Q: The target is an Immunity protein 30 domain-containing protein from Bacillales: MKDNAKKLIISGDFKGANSLIEKEGKDFLEQIVLELGFDEGSIGTYSFVCHLITVKESSDLHYLASELLSTALCHLPDAYSSALFHARRALELNSEDISLKEYLLLFHDIPEQLINKEEARDIARDIAHKSKYITVENSVKNDKEGDNTTPKIRLDADE

The starting minibinder is: NSDELKAKLKELFYKLRALKDQIKKARKKGDEEAVAILREEYDEIYERFIEVQDEFREAAKEQ

Predicted structure:
């Protein structure tokens, strides 16, 4: 199953690949895309995710594209800039997702600092306001389910 | 080398995903002690992830 879907992606048969993958759901899709990305480093994997976005755009697909570009494909030219575009779009489509806001801080933490310190402070402050309690907290990205996880508060330590 | 750094990056990435899920589950149980321990581990792995990510990108340029 996985090997067949990966072969279809590599060959550019995105409709065929999606037919195999959509039966299995979101977690299987993410597994295939990330495994293939790390195994091959292929732009075709990113192209497949973009195809799925054109079929039915979603926050989850943009986040998957961003993760792919910022990890498995991070060595490709302009990968972080493209990953940031997808991360911002994912947040636009799911604007209250604290986990996506925390993920955006990656783009400040990389050497390029595509998100500058001022914007990173604004993001961290927004995360803190949407959390019920602000402490030195976990560093995981939040789900928006009532603010039960707290991000790492790097800005509070700096300020 | 580049291949070794990519394998390490993959390992760290999946550790971060697993820790995120574990923290979410511990939070739902109200197990604040487990959450605090897992958060500390997450921060340590994230710092390593950023370092390896940068090293991988530099190594890939040289190849």
């Amino acid at each position: 199953m996985k090997d067949n879907a990966k072969k279809l992606i590599i060959s550019g048969d995105f409709k065929g690949a999606n037919s195999l993958i959509e039966k299995e759901g979101k977690d299987f899709l993410e597994q295939i895309v990330l495994e293939l990305g790390f195994d091959e480093g292929s732009i075709g994997t990113y192209s497949f995710v973009c195809h799925l976005i054109t079929v039915k755009e979603s926050s989850d697909l943009h986040y998957l594209a961003s993760e792919l570009l910022s990890t498995a494909l991070c060595h490709l030219p302009d990968a972080y800039s493209s990953a940031l575009f997808h991360a911002r779009r994912a947040l636009e489509l799911n604007s209250e997702d604290i986990s996506l806001k925390e993920y955006l801080l990656l783009f400040h933490d990389i050497p390029e600092q595509l998100i500058n310190k001022e914007e990173a402070r604004d993001i961290a402050r927004d995360i803190a306001h949407k959390s019920k309690y602000i402490t030195v907290e976990n560093s995981v990205k939040n789900d928006k389910e009532g603010d039960n996880t707290t991000p790492k508060i790097r800005l509070d330590a700096d300020e | 080398n580049s291949d070794e750094l990519k394998a390490k990056l993959k390992e760290l990435f999946y550790k971060l995903r697993a820790l995120k899920d574990q923290i979410k589950k511990a939070r739902k149980k109200g197990d604040e002690e487990a959450v605090a321990i897992l958060r500390e581990e997450y921060d340590e792995i994230y710092e390593r992830f950023i370092e390896v990510q940068d090293e991988f990108r530099e190594a890939a340029k040289e190849q």

All structures and binding effects here are computed, not measured.

What does K24→T + I50→Y do to the binder?

A: Predicted binding is much weaker. Neither residue at position 24 holds a steady contact. I50 only grazes target L106 and D109, whereas tyrosine rests against target I110, P111 and P151. The binder shifts and its Y46 loses a hydrogen bond to D109, so the ring may be too bulky here.

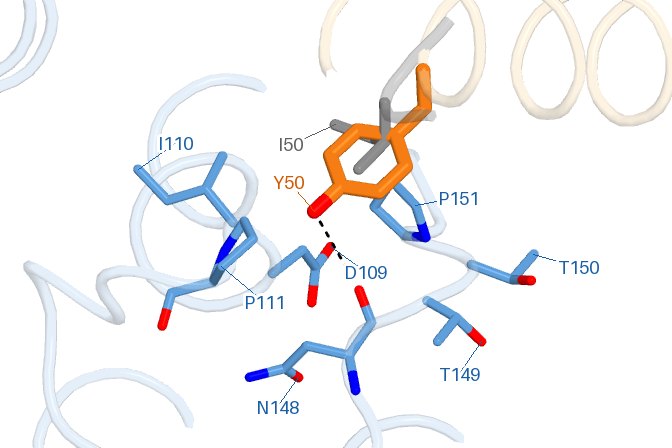
I50→Y near target D109, I110 and P111, with the old side chain gray, the new one orange and target residues blue. The close-ups each come from a single predicted structure, whose polar contacts are dashed; the text goes by what most predictions agree on, which may be fewer bonds.

Q: And Y42→F + Q53→R?

A: This candidate underperforms badly in silico. Position 42 has no lasting contact either way. Q53, on helix 2, hydrogen-bonds to target Y80 and the S70 backbone. Arginine still touches Y80 but loses those bonds, perhaps because it is too long, and the binder moves.

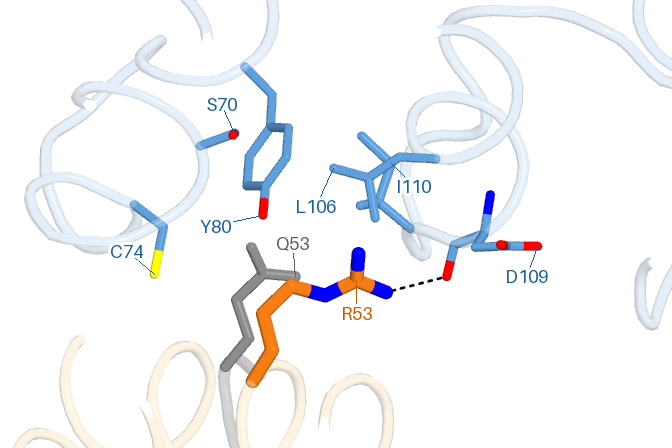
Q53→R beside target S70, C74 and Y80.

Q: What about K28→D + R39→Y?

A: Predicted affinity is about the same, so the starting design remains the baseline. Position 28 makes no steady contact. Where R39 only skims the target, tyrosine hydrogen-bonds to target E102 and leans on I134 in a shifted pose, without evident benefit.

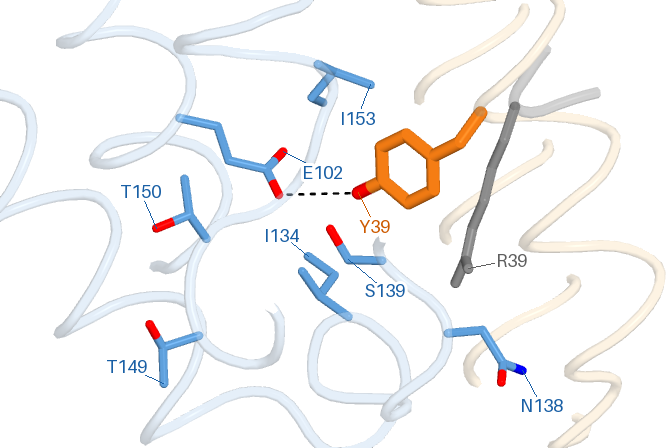
R39→Y near target E102 and I134.

Q: How does L19→V + R27→K fare?

A: Predicted binding is essentially unchanged, and neither change is kept. Both are conservative swaps on helix 1: position 19 has no steady partner, and 27 only brushes the target before and after, although the pose moves.

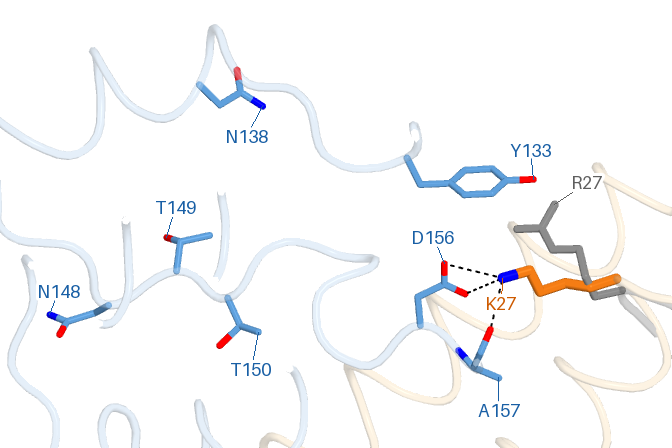
R27→K near target Y133, N138 and D156.

Q: And E11→S + K20→R?

A: The pair is predicted to stabilize the complex and becomes the baseline. Position 11 has no stable contact. K20, on helix 1, scarcely reaches target Y63 and S99. Arginine lies against both, hydrogen-bonds to Y63 and forms a salt bridge with target E67. Its broad, charged tip plausibly helps, though its effect is not isolated.

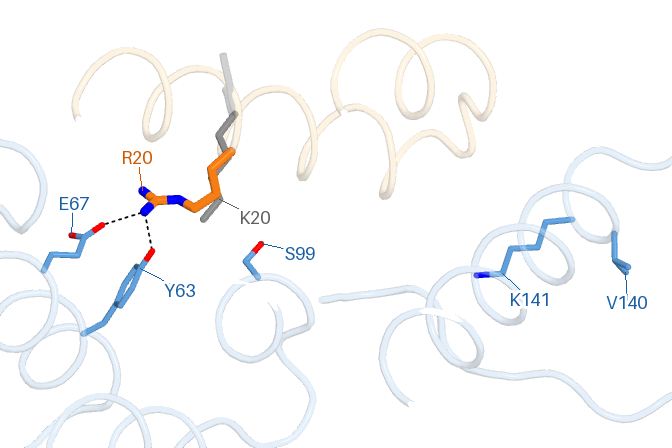
K20→R with target Y63, E67 and S99.

Q: What happens with F56→P + R57→Y?

A: Predicted affinity is far lower. Proline gives up F56's contact with target C74 and H75 and may distort helix 2. Tyrosine touches target E112 but loses R57's salt bridge to it, along with the hydrogen bond to the C74 backbone.

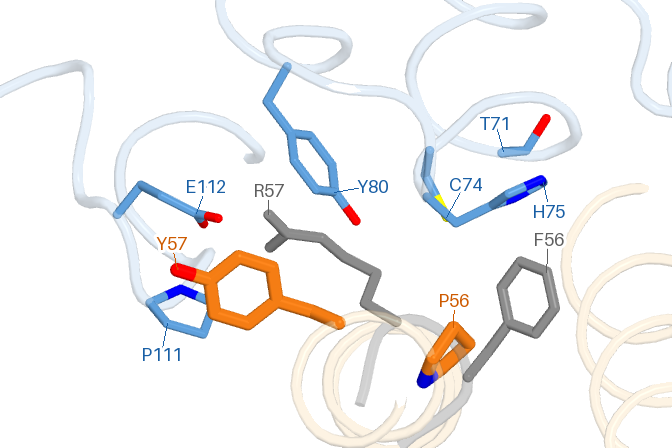
F56→P + R57→Y near target C74, H75 and E112.

Q: How about E32→R + F56→L?

A: Predicted binding is weaker. Either residue at 32 touches target T135. Leucine still reaches target C74 but not H75, and binder R57 loses its hydrogen bond to C74, suggesting that this loop prefers the larger ring.

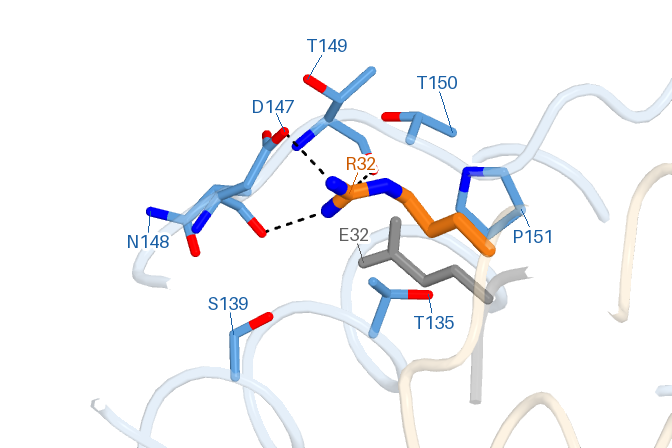
E32→R near target T135 and S139.

Q: And K6→A + I50→Q?

A: These changes are predicted to destabilize the complex greatly. K6, early in helix 1, lies along target F38 and hydrogen-bonds to its backbone, which alanine's side chain cannot do. Glutamine at 50 hardly meets target D109. The binder shifts and its Y46 lets go of D109. Either change could be responsible.

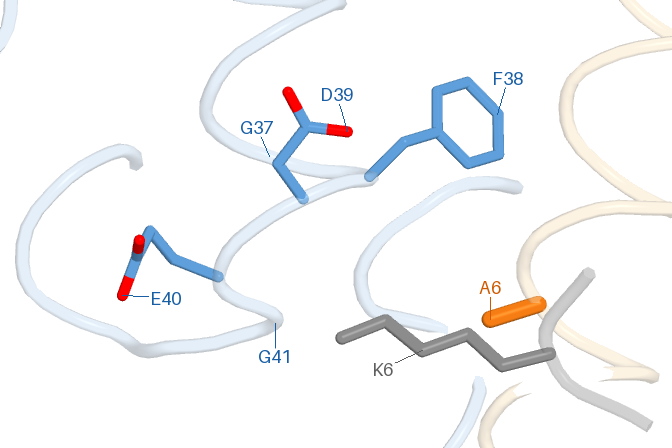
K6→A beside target F38 and D39.

Q: What does Y42→F + I50→L do?

A: It outperforms the baseline in silico, and both changes carry forward. Position 42 still lacks a steady contact, but leucine settles against target D109, which isoleucine only grazed. Its shape may suit this spot better than bulky tyrosine or polar glutamine. Meanwhile, binder R20 loses its hold on target Y63 and E67 and meets Y103.

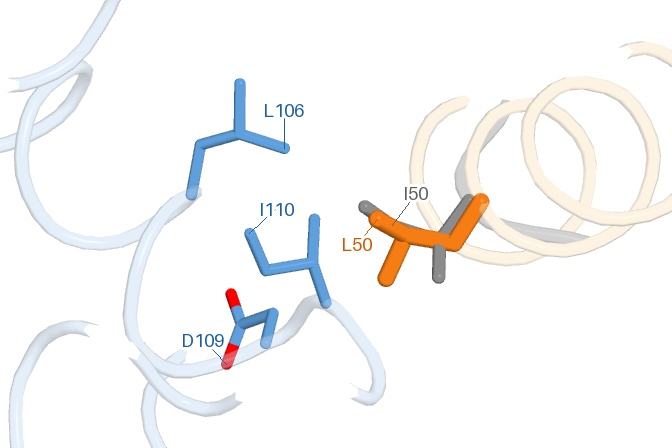
I50→L with target L106, D109 and I110.

Q: What about F13→L + F56→I?

A: Predicted affinity is lower. Position 13 still touches target L34, F38, E67 and T71, and 56 still touches target C74 and H75, so these contacts alone don't explain it. Smaller side chains may cover the surfaces less fully. Elsewhere, binder K24 loses a salt bridge to target D97.

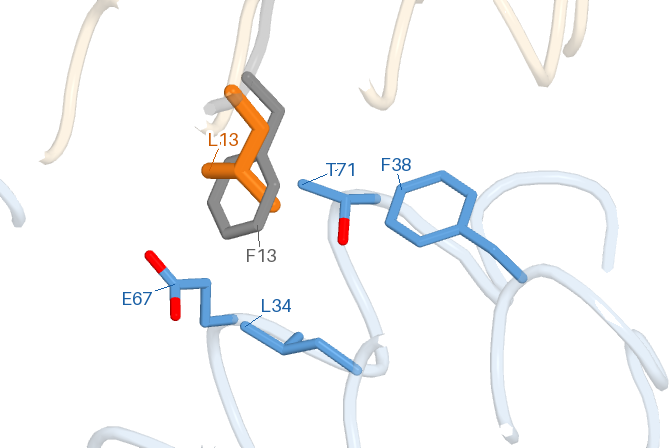
F13→L among target L34, F38, E67 and T71.

Q: And R39→S + Q53→R?

A: This candidate underperforms in silico. In the current baseline, R39 forms a salt bridge with target E102 and hydrogen-bonds to the K152 backbone; serine does neither. Arginine at 53 again forfeits the hydrogen bonds to target S70 and Y80, and the binder shifts.

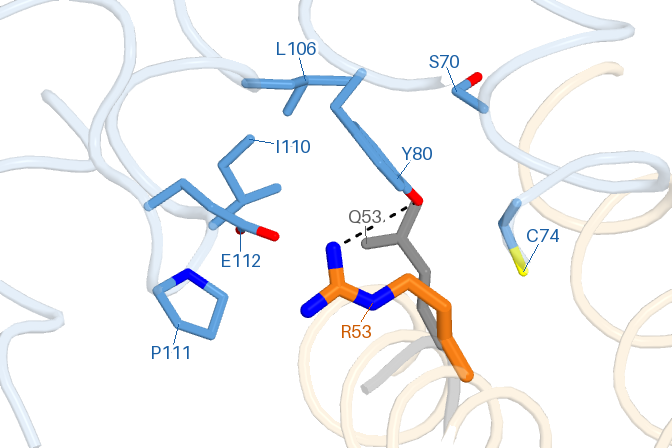
Q53→R near target S70, C74 and Y80.

Q: How does R17→K + R20→F compare?

A: Predicted binding is weaker. Lysine keeps the salt bridges to target E30 and E67 but no longer rests on L34. Phenylalanine keeps target S99 and Y103 and adds E102, an acid that may be a poor neighbor for a nonpolar ring. Binder Y46 also loses its hydrogen bond to target D109.

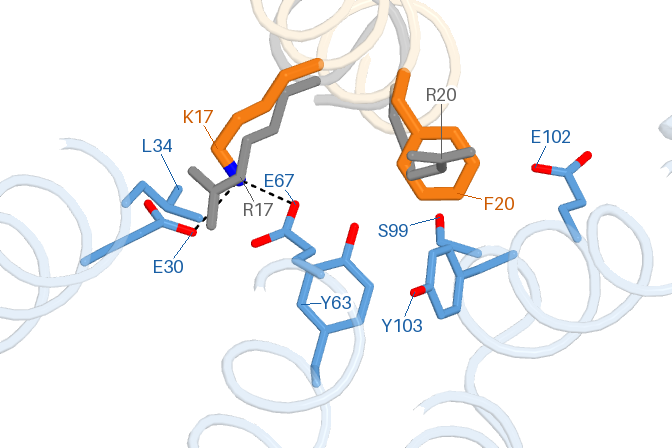
R17→K + R20→F near target E30, E67, S99 and Y103.

Q: What about E32→R + Y46→T?

A: The pair is predicted to destabilize the complex. Position 32 stays against target T135. Y46, on helix 2, covers target L106 and D109 and hydrogen-bonds to the latter, while threonine merely brushes L106. Lost reach is a likely cause, though the charge reversal at 32 may contribute.

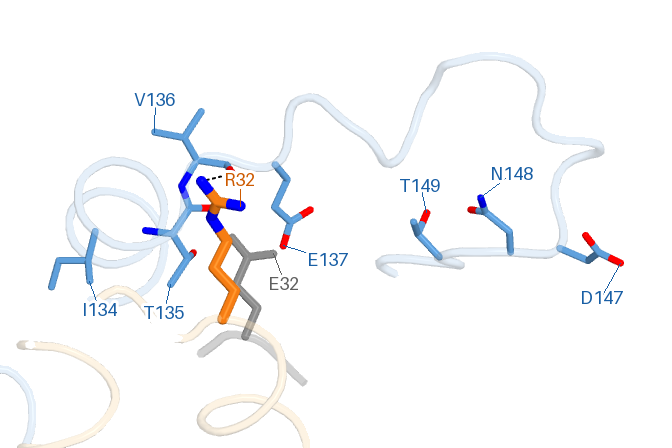
E32→R beside target I134 and T135.

Q: And Y46→W + R57→N?

A: Predicted affinity is much lower. Tryptophan preserves tyrosine's contacts, including the hydrogen bond to target D109. Short, neutral asparagine loses R57's links to target C74, Y80 and E112, making it the likelier cause.

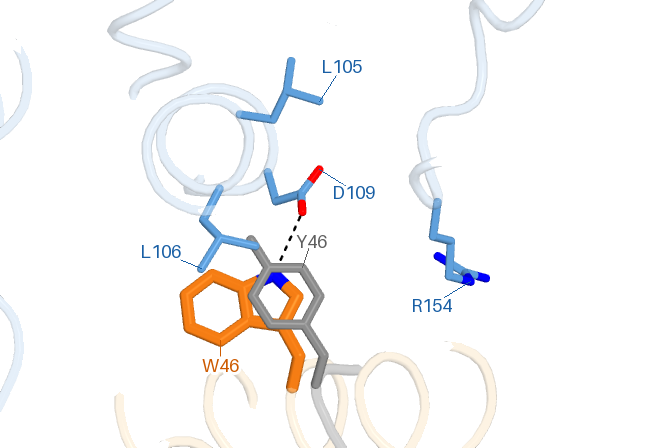
Y46→W with target L106 and D109.

Q: What comes of R39→S + D43→N?

A: Predicted binding is about level, and the baseline stays. R39's bonds to target E102 and K152 vanish, as does D43's contact with target R154, so they appear dispensable. That points to Q53→R as the problem in its earlier pairing with R39→S.

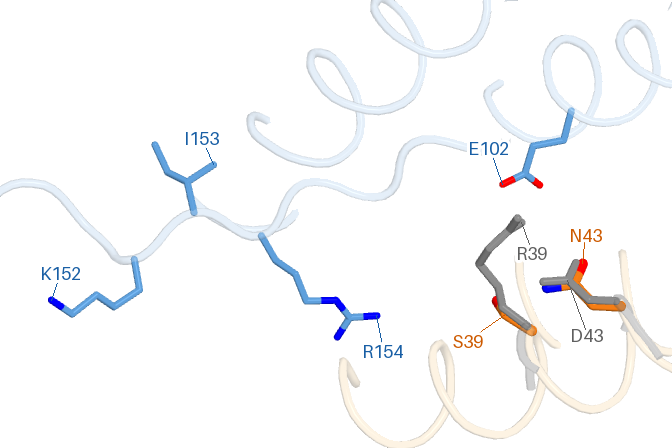
R39→S + D43→N near target E102, K152 and R154.

Q: And R27→Q + E32→S?

A: It underperforms in silico. Glutamine keeps position 27's backbone hydrogen bond to target N138 but loses the contact with I98 and, being neutral, the salt bridge to E102. Serine at 32 scarcely reaches target T135. Either loss could matter.

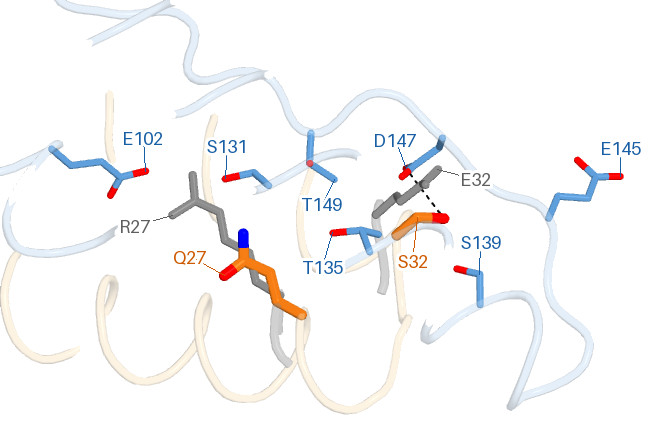
R27→Q + E32→S near target E102 and T135.

Q: Which design is best overall, and what does this target want?

A: The predictions favor the one carrying E11→S + K20→R + Y42→F + I50→L: NSDELKAKLKSLFYKLRALRDQIKKARKKGDEEAVAILREEFDEIYERFLEVQDEFREAAKEQ

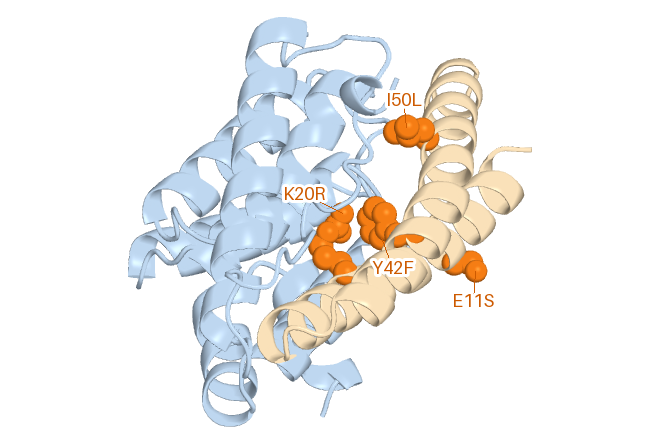
The final complex, with the target pale blue, the binder pale orange and side chains that differ from the start as orange spheres.

Because changes come in pairs, preferences at single positions are inferences. On binder helix 1, the predictions favor lysine at 6 and an aromatic ring at 13, both against target F38. They also favor arginines: at 17 for target E30 and E67, at 20 by target S99 and Y103, and at 27 for target E102.

On helix 2, they favor a hydrogen-bonding aromatic at 46 and leucine at 50, both against target D109. Glutamine at 53 suits target S70 and Y80, phenylalanine at 56 covers target C74 and H75, and arginine at 57 links target C74 and E112.

They disfavor shrinking the binder's interface aromatics, removing the positive charge at 6, 20, 27 or 57, and placing tyrosine or glutamine at 50, arginine at 53 or proline at 56.